# Side-chain swaps in a minibinder against DNA polymerase III polC-type

Target, DNA polymerase III polC-type: MNFVAFDFETANAKRNSACSLALTVVQNNQIVDELYSLINPKTNFDYRNIAIHGIKPQMVADSPDFSELWPHIESFFTPESLVVAHNAPFDCSVLTRTLEKYGIAAPHFNVIDTVKTSKQFYDFQDNKLDTLCQNLDIDLAHHHNALDDSQACAKILLSQLQNFGSDTLKSFIYKYPRKR

Starting minibinder: MSKFVIEKLPKGIFKIKKGKLTASIDKNGIVVESSKLGKDINSPEFKEFLEVLKENLPEEYEKFMKKLKRRLQ

The predicted pose of the binder on its target:
Amino acid sequence: MNFVAFDFETANAKRNSACSLALTVVQNNQIVDELYSLINPKTNFDYRNIAIHGIKPQMVADSPDFSELWPHIESFFTPESLVVAHNAPFDCSVLTRTLEKYGIAAPHFNVIDTVKTSKQFYDFQDNKLDTLCQNLDIDLAHHHNALDDSQACAKILLSQLQNFGSDTLKSFIYKYPRKR
Amino acid sequence: MSKFVIEKLPKGIFKIKKGKLTASIDKNGIVVESSKLGKDINSPEFKEFLEVLKENLPEEYEKFMKKLKRRLQ
């Protein structure tokens, strides 16, 4: 199974305020690459967001803005791609709203949401990323770090692939943007 | 003995790769690197990457080094 897991952190409550992005690239059921970038969101930071992820304005002052980052990573977000996130509606919205800020059209791609797969497969206390990692014996050293979170998300889907099979997981694939 | 290989991509992006050590650089000196390459900017692998940039993409290298120096202050 080939896919890219991704995770954003945001500077404030607005979906266009991405301040970090990580990608965990999986090819033939193996993690083969991990990308991490801080992002200058070109907006204010809320103290509550800083408390969660630890990213402060001075840390991103010399980071690329998302319009500068996008050409380097846009090839991961094509109609042929499978993209994976934990609570995918959030991260897909952050991607598209952050791109809209710079006048860039939303990409089309295939999505699996590991919250939805985990609700189907497990009966744990909840389906939060840290709960899943604890129950599946997946290391999560720094929850709310985009790199560690995207890695954990990829490992959750790989565990589900091993235990439940690819045909079962393919039933969770949907096209983004969704049509109503 | 492997060396970084450079591939030109659309939109003026250069991809630089040595096994799992990957990066891309653009005409403005924006670099996106794999976590394995970028986790320690003092590593021999990162220094080799910088030498490859300097030798093959000198204008992009100079722009990147200006940004990197500002980040490290």

All structures and outcomes below come from computational prediction, and none was measured in an experiment.

## D26→I, I30→V and V32→A

These three swaps were predicted to be severely damaging. On the binder's third and fourth strands, D26 had hydrogen-bonded to target H72, while I30 and V32 together covered target P64, E68, L69 and H72. The candidate could not be placed reliably, perhaps because it lost a polar partner for the histidine and shortened two hydrophobic side chains at once.

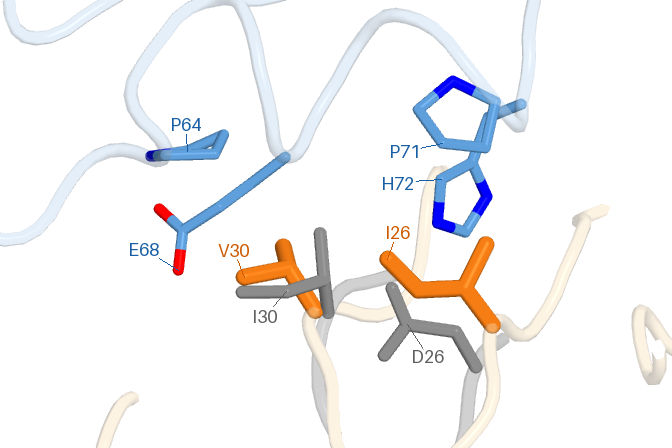
D26→I and I30→V laid onto the earlier pose near target P64, E68, P71 and H72, with old side chains gray, new ones orange and target residues blue. Dashes in these pictures mark polar contacts in a single prediction; the text counts only contacts that most of the models share.

## K11→E, D26→E and R70→L

Predicted binding was greatly reduced from the starting design, and no dependable complex emerged. Binder loop residue K11 had formed a salt bridge with target E74, which a glutamate would be expected to repel. Lengthening binder D26 may also have disturbed its hydrogen bond to target H72. R70, in the binder's third helix, had only grazed target D62.

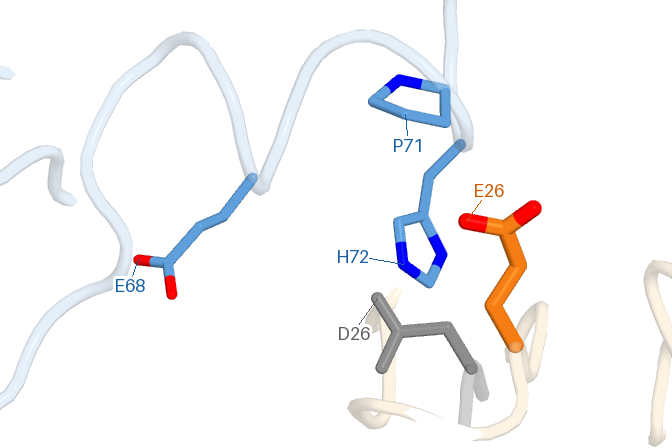
D26→E superimposed on the earlier pose beside target E68, P71 and H72.

## I13→T and S35→P

This pair was predicted to be highly damaging. I13, on the binder's second strand, had rested against target P71 and H72, and threonine offers less nonpolar surface. S35, in the binder's first helix, had shared a backbone hydrogen bond with target E34, which proline could disrupt. With the candidate's placement uncertain, both explanations remained inferences.

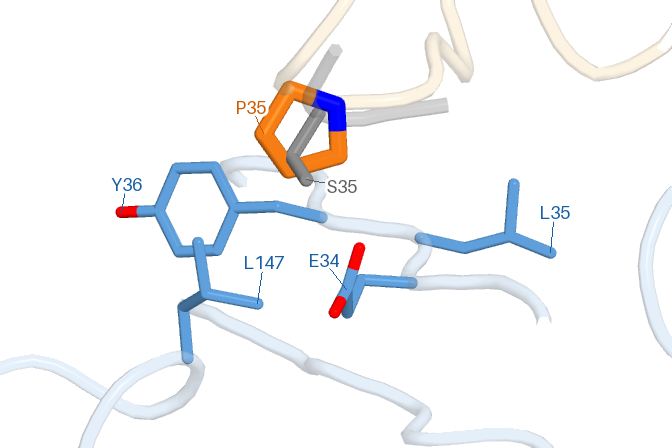
S35→P with target E34, L35, Y36 and L147.

## I13→N, D26→H and S35→H

Together, these swaps sharply reduced predicted binding. Binder I13 and D26 had both contacted target H72, and binder S35 had fitted against target E34 and L147. A polar asparagine and two bulky histidines may have suited those sites poorly, but the model gave no trustworthy arrangement to inspect.

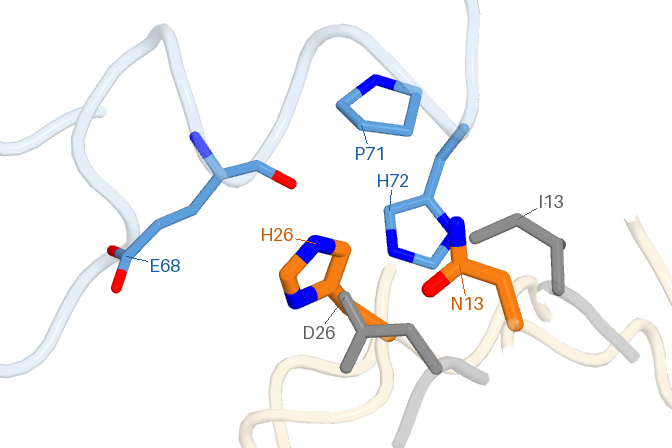
D26→H and I13→N near target E68, P71 and H72.

## K20→A and I25→L

The candidate showed reduced predicted binding. Binder loop residue K20 had brushed target V32 and D33, whereas alanine reached only D33. Binder position 25 stayed in marginal contact with target H72, and binder V32 gained packing against target L35. These small differences did not explain the decline.

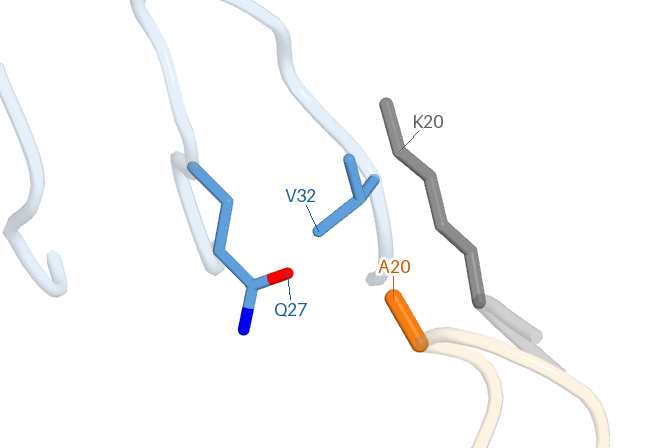
K20→A near target Q27 and V32, with the old binder laid onto the new pose.

## E33→M, F64→Y and K67→R

This combination was predicted to be strongly advantageous and became the best design so far. In the binder's third helix, K67 had made no lasting contact, but arginine formed a salt bridge with target E68. Binder M33 lightly touched target E34 as well as L35 and Y36, and removing a negative charge near this acidic strand may have eased repulsion. Binder position 64 had no steady contact before or after. No swap was tested alone, and all three were carried forward.

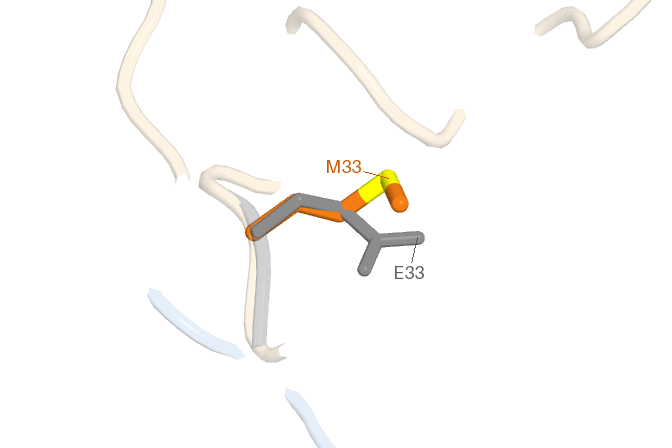
E33→M, with no target residue close enough to be drawn.

## K11→F, I13→E and I30→R

Against the best design so far, predicted binding was greatly reduced. Phenylalanine could not replace binder K11's salt bridge to target E74. The other swaps put charges where isoleucines had packed against target P64, E68, P71 and H72. Burying charge is usually costly, which may explain why no reliable binding mode was found.

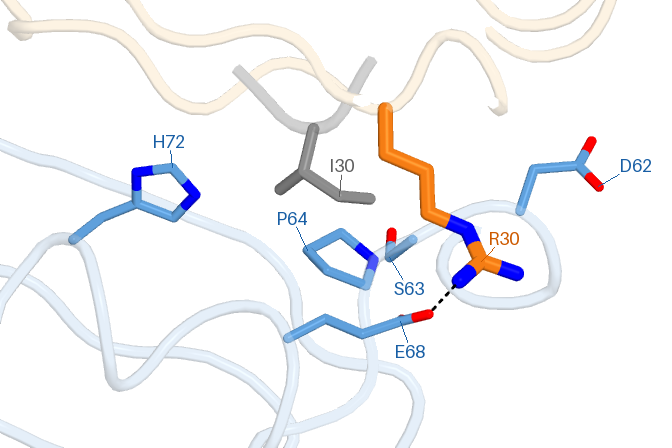
I30→R among target D62, S63, P64, E68 and H72.

## K11→H, I13→V and R67→L

These swaps were predicted to do substantial damage. Binder H11 made a hydrogen bond to target E74 in place of the salt bridge, and binder L67 lost the bridge to target E68. Binder V13 still lay against target P71 and H72. Weaker attraction to the acidic target helix was a plausible cause, although the smaller valine may have contributed.

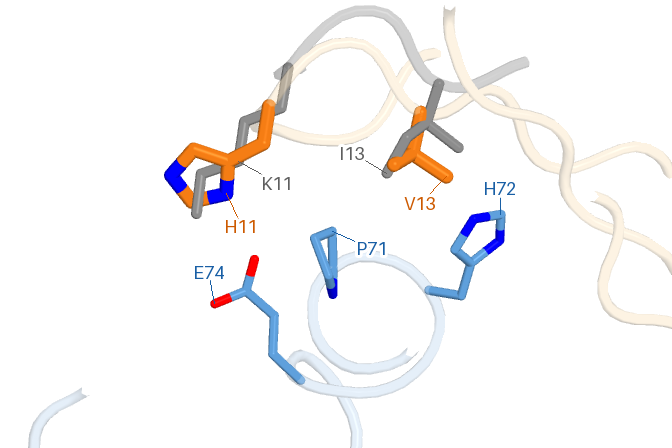
I13→V and K11→H facing target P71, H72 and E74.

## T22→N and S24→H

A large reduction in predicted binding followed these swaps in the binder's third strand. N22 kept the hydrogen bond to target D33, but H24 merely leaned on target H72, to which serine had hydrogen-bonded. Binder S35 also lost its backbone bond to target E34. New links from binder K15 to target D33 and from binder M33 to target Y36 apparently did not compensate.

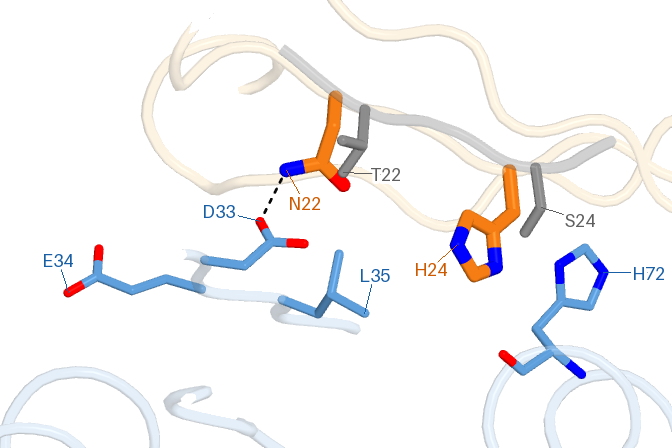
T22→N and S24→H beside target D33, E34, L35 and H72.

## I25→L and R70→I

The two swaps were predicted to be damaging. In the best design so far, R70 formed a salt bridge with target D62, and isoleucine offered only packing in its place. Binder L25 skimmed target H72 much as I25 had. The lost charge pair could explain the result, but predicted binding fell in both candidates carrying I25→L, so that swap may have shared responsibility.

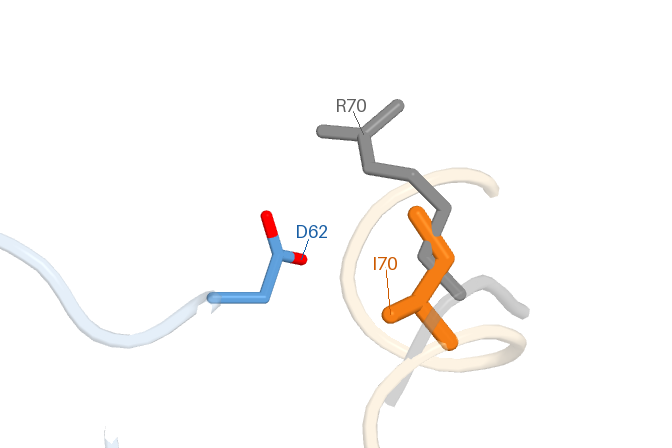
R70→I next to target D62.

## K11→E and S35→G

Predicted binding was much reduced. Binder E11 lost the contact with target E74, while G35 gave up serine's hydrogen bonds to target E34 and only brushed Y36 and L147. Charge reversal and a more flexible backbone probably outweighed the gains elsewhere, which included a salt bridge from binder K15 to target D33.

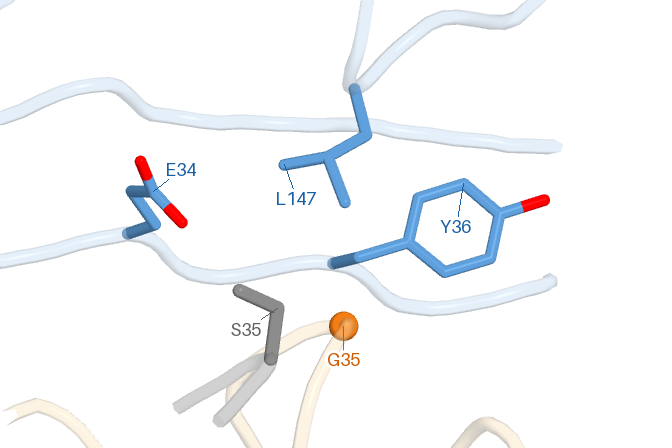
S35→G near target E34, Y36 and L147.

## S35→N and R71→K

This pair was predicted to be tolerated, with binding essentially unchanged, and was not carried forward. Binder N35 retained the backbone bond to target E34 and the packing against L147, suggesting that serine's hydroxyl was dispensable. Binder K71 lost arginine's hydrogen bond to the backbone of target D62, and the bridge from binder R67 to target E68 disappeared, with no evident net cost.

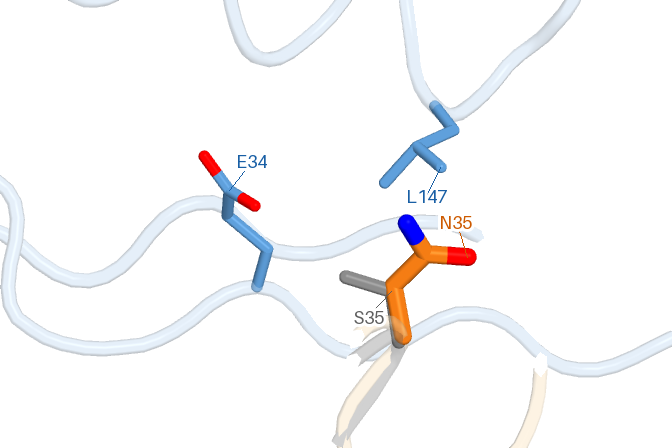
S35→N alongside target E34 and L147.

## D26→K and R70→P

Severe damage was predicted for this candidate, whose position on the target was left unresolved. Binder D26 had hydrogen-bonded to target H72, and binder R70 had paired with target D62. Lysine reversed the first charge, while proline removed the second and may have distorted the binder's third helix.

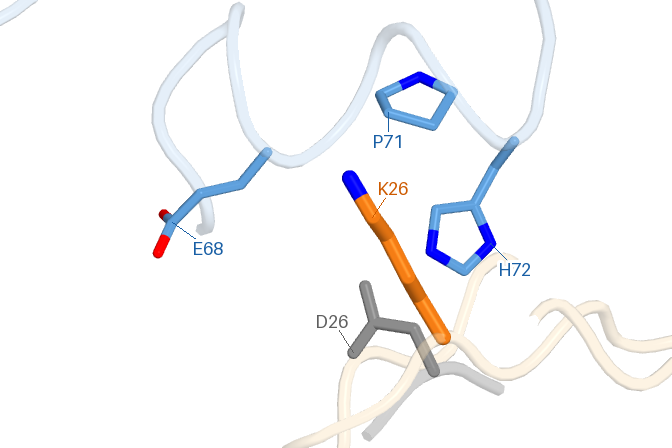
D26→K overlaid on the earlier pose near target E68, P71 and H72.

## K20→R, S24→N and I30→Y

These swaps reduced predicted binding by a wide margin. Binder R20 packed against target V32, and binder Y30 exchanged contact with target H72 for S63. Binder N24 lost serine's hydrogen bond to target H72, as H24 had, hinting that larger residues fitted poorly there. Contacts from binder S35 to target L147 and binder R67 to target E68 also vanished.

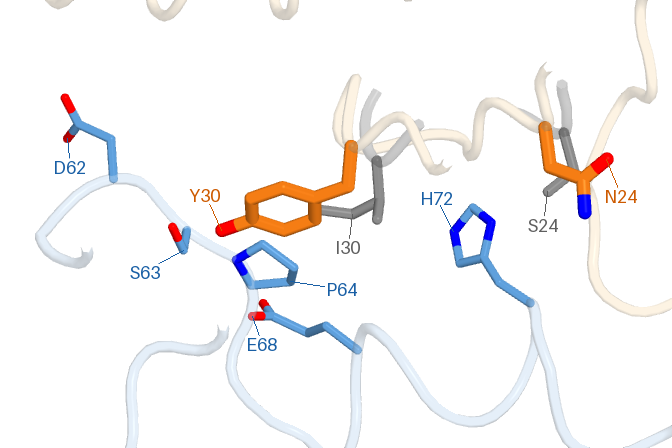
I30→Y and S24→N with target D62, S63, P64, E68 and H72.

## I30→F and S35→V

Predicted binding was improved, and both swaps were kept. Binder F30 lay against target S63, P64 and E68, leaving H72 just as tyrosine had, so the previous decline may have arisen from tyrosine's hydroxyl or the accompanying swaps. Binder V35 preserved the backbone bond to target E34 and packed against E34 and L147. Binder K11 gained contact with target P71 and binder S34 a hydrogen bond to target D33, while binder R67's salt bridge was lost. Better nonpolar packing may have helped, but neither swap could be credited alone.

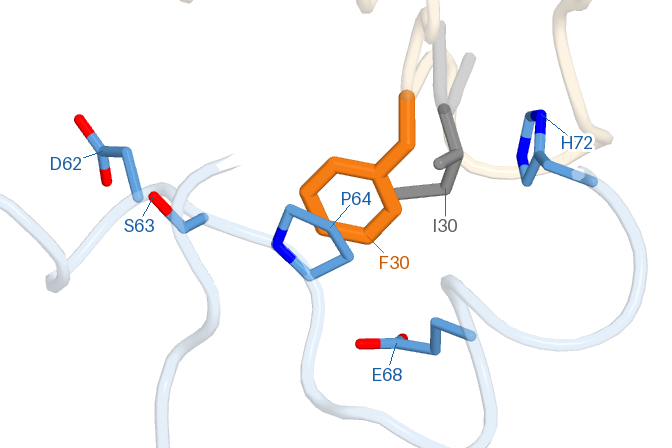
I30→F among target D62, S63, P64, E68 and H72.

## The resulting design

The last candidate was the best overall. It carried I30→F, E33→M, S35→V, F64→Y and K67→R, and had a confidently modelled interface and greatly improved predicted binding over the start.

Final sequence: MSKFVIEKLPKGIFKIKKGKLTASIDKNGFVVMSVKLGKDINSPEFKEFLEVLKENLPEEYEKYMKRLKRRLQ

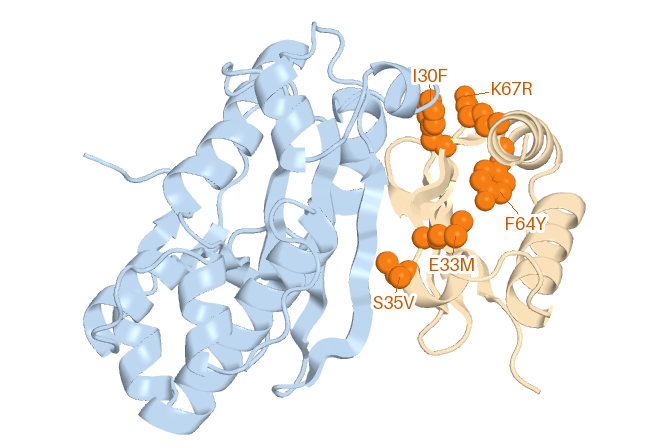
The final complex, with the target pale blue, the binder pale orange and side chains that differ from the start as orange spheres.

## What the target wants from a binder

Because swaps were always grouped, preferences at single positions are inferences. Around target P71 and H72, the predictions favored hydrophobic binder residues I13 and V32, with the short polar S24 and D26 hydrogen-bonding to the histidine. Binder position 30 suited isoleucine or phenylalanine against target P64 and E68.

Along the target strand, binder T22 and S34 hydrogen-bonded to target D33. Binder position 35 accepted serine, asparagine or valine, each preserving the backbone bond to target E34. Positive charge was favored at binder K11 and R70, opposite target E74 and D62, whereas the bridge from binder R67 appeared optional.

The predictions disfavored candidates that removed the positive charge at binder position 11, made 13 polar, enlarged 24, replaced D26, charged 30, or put glycine or proline at 35.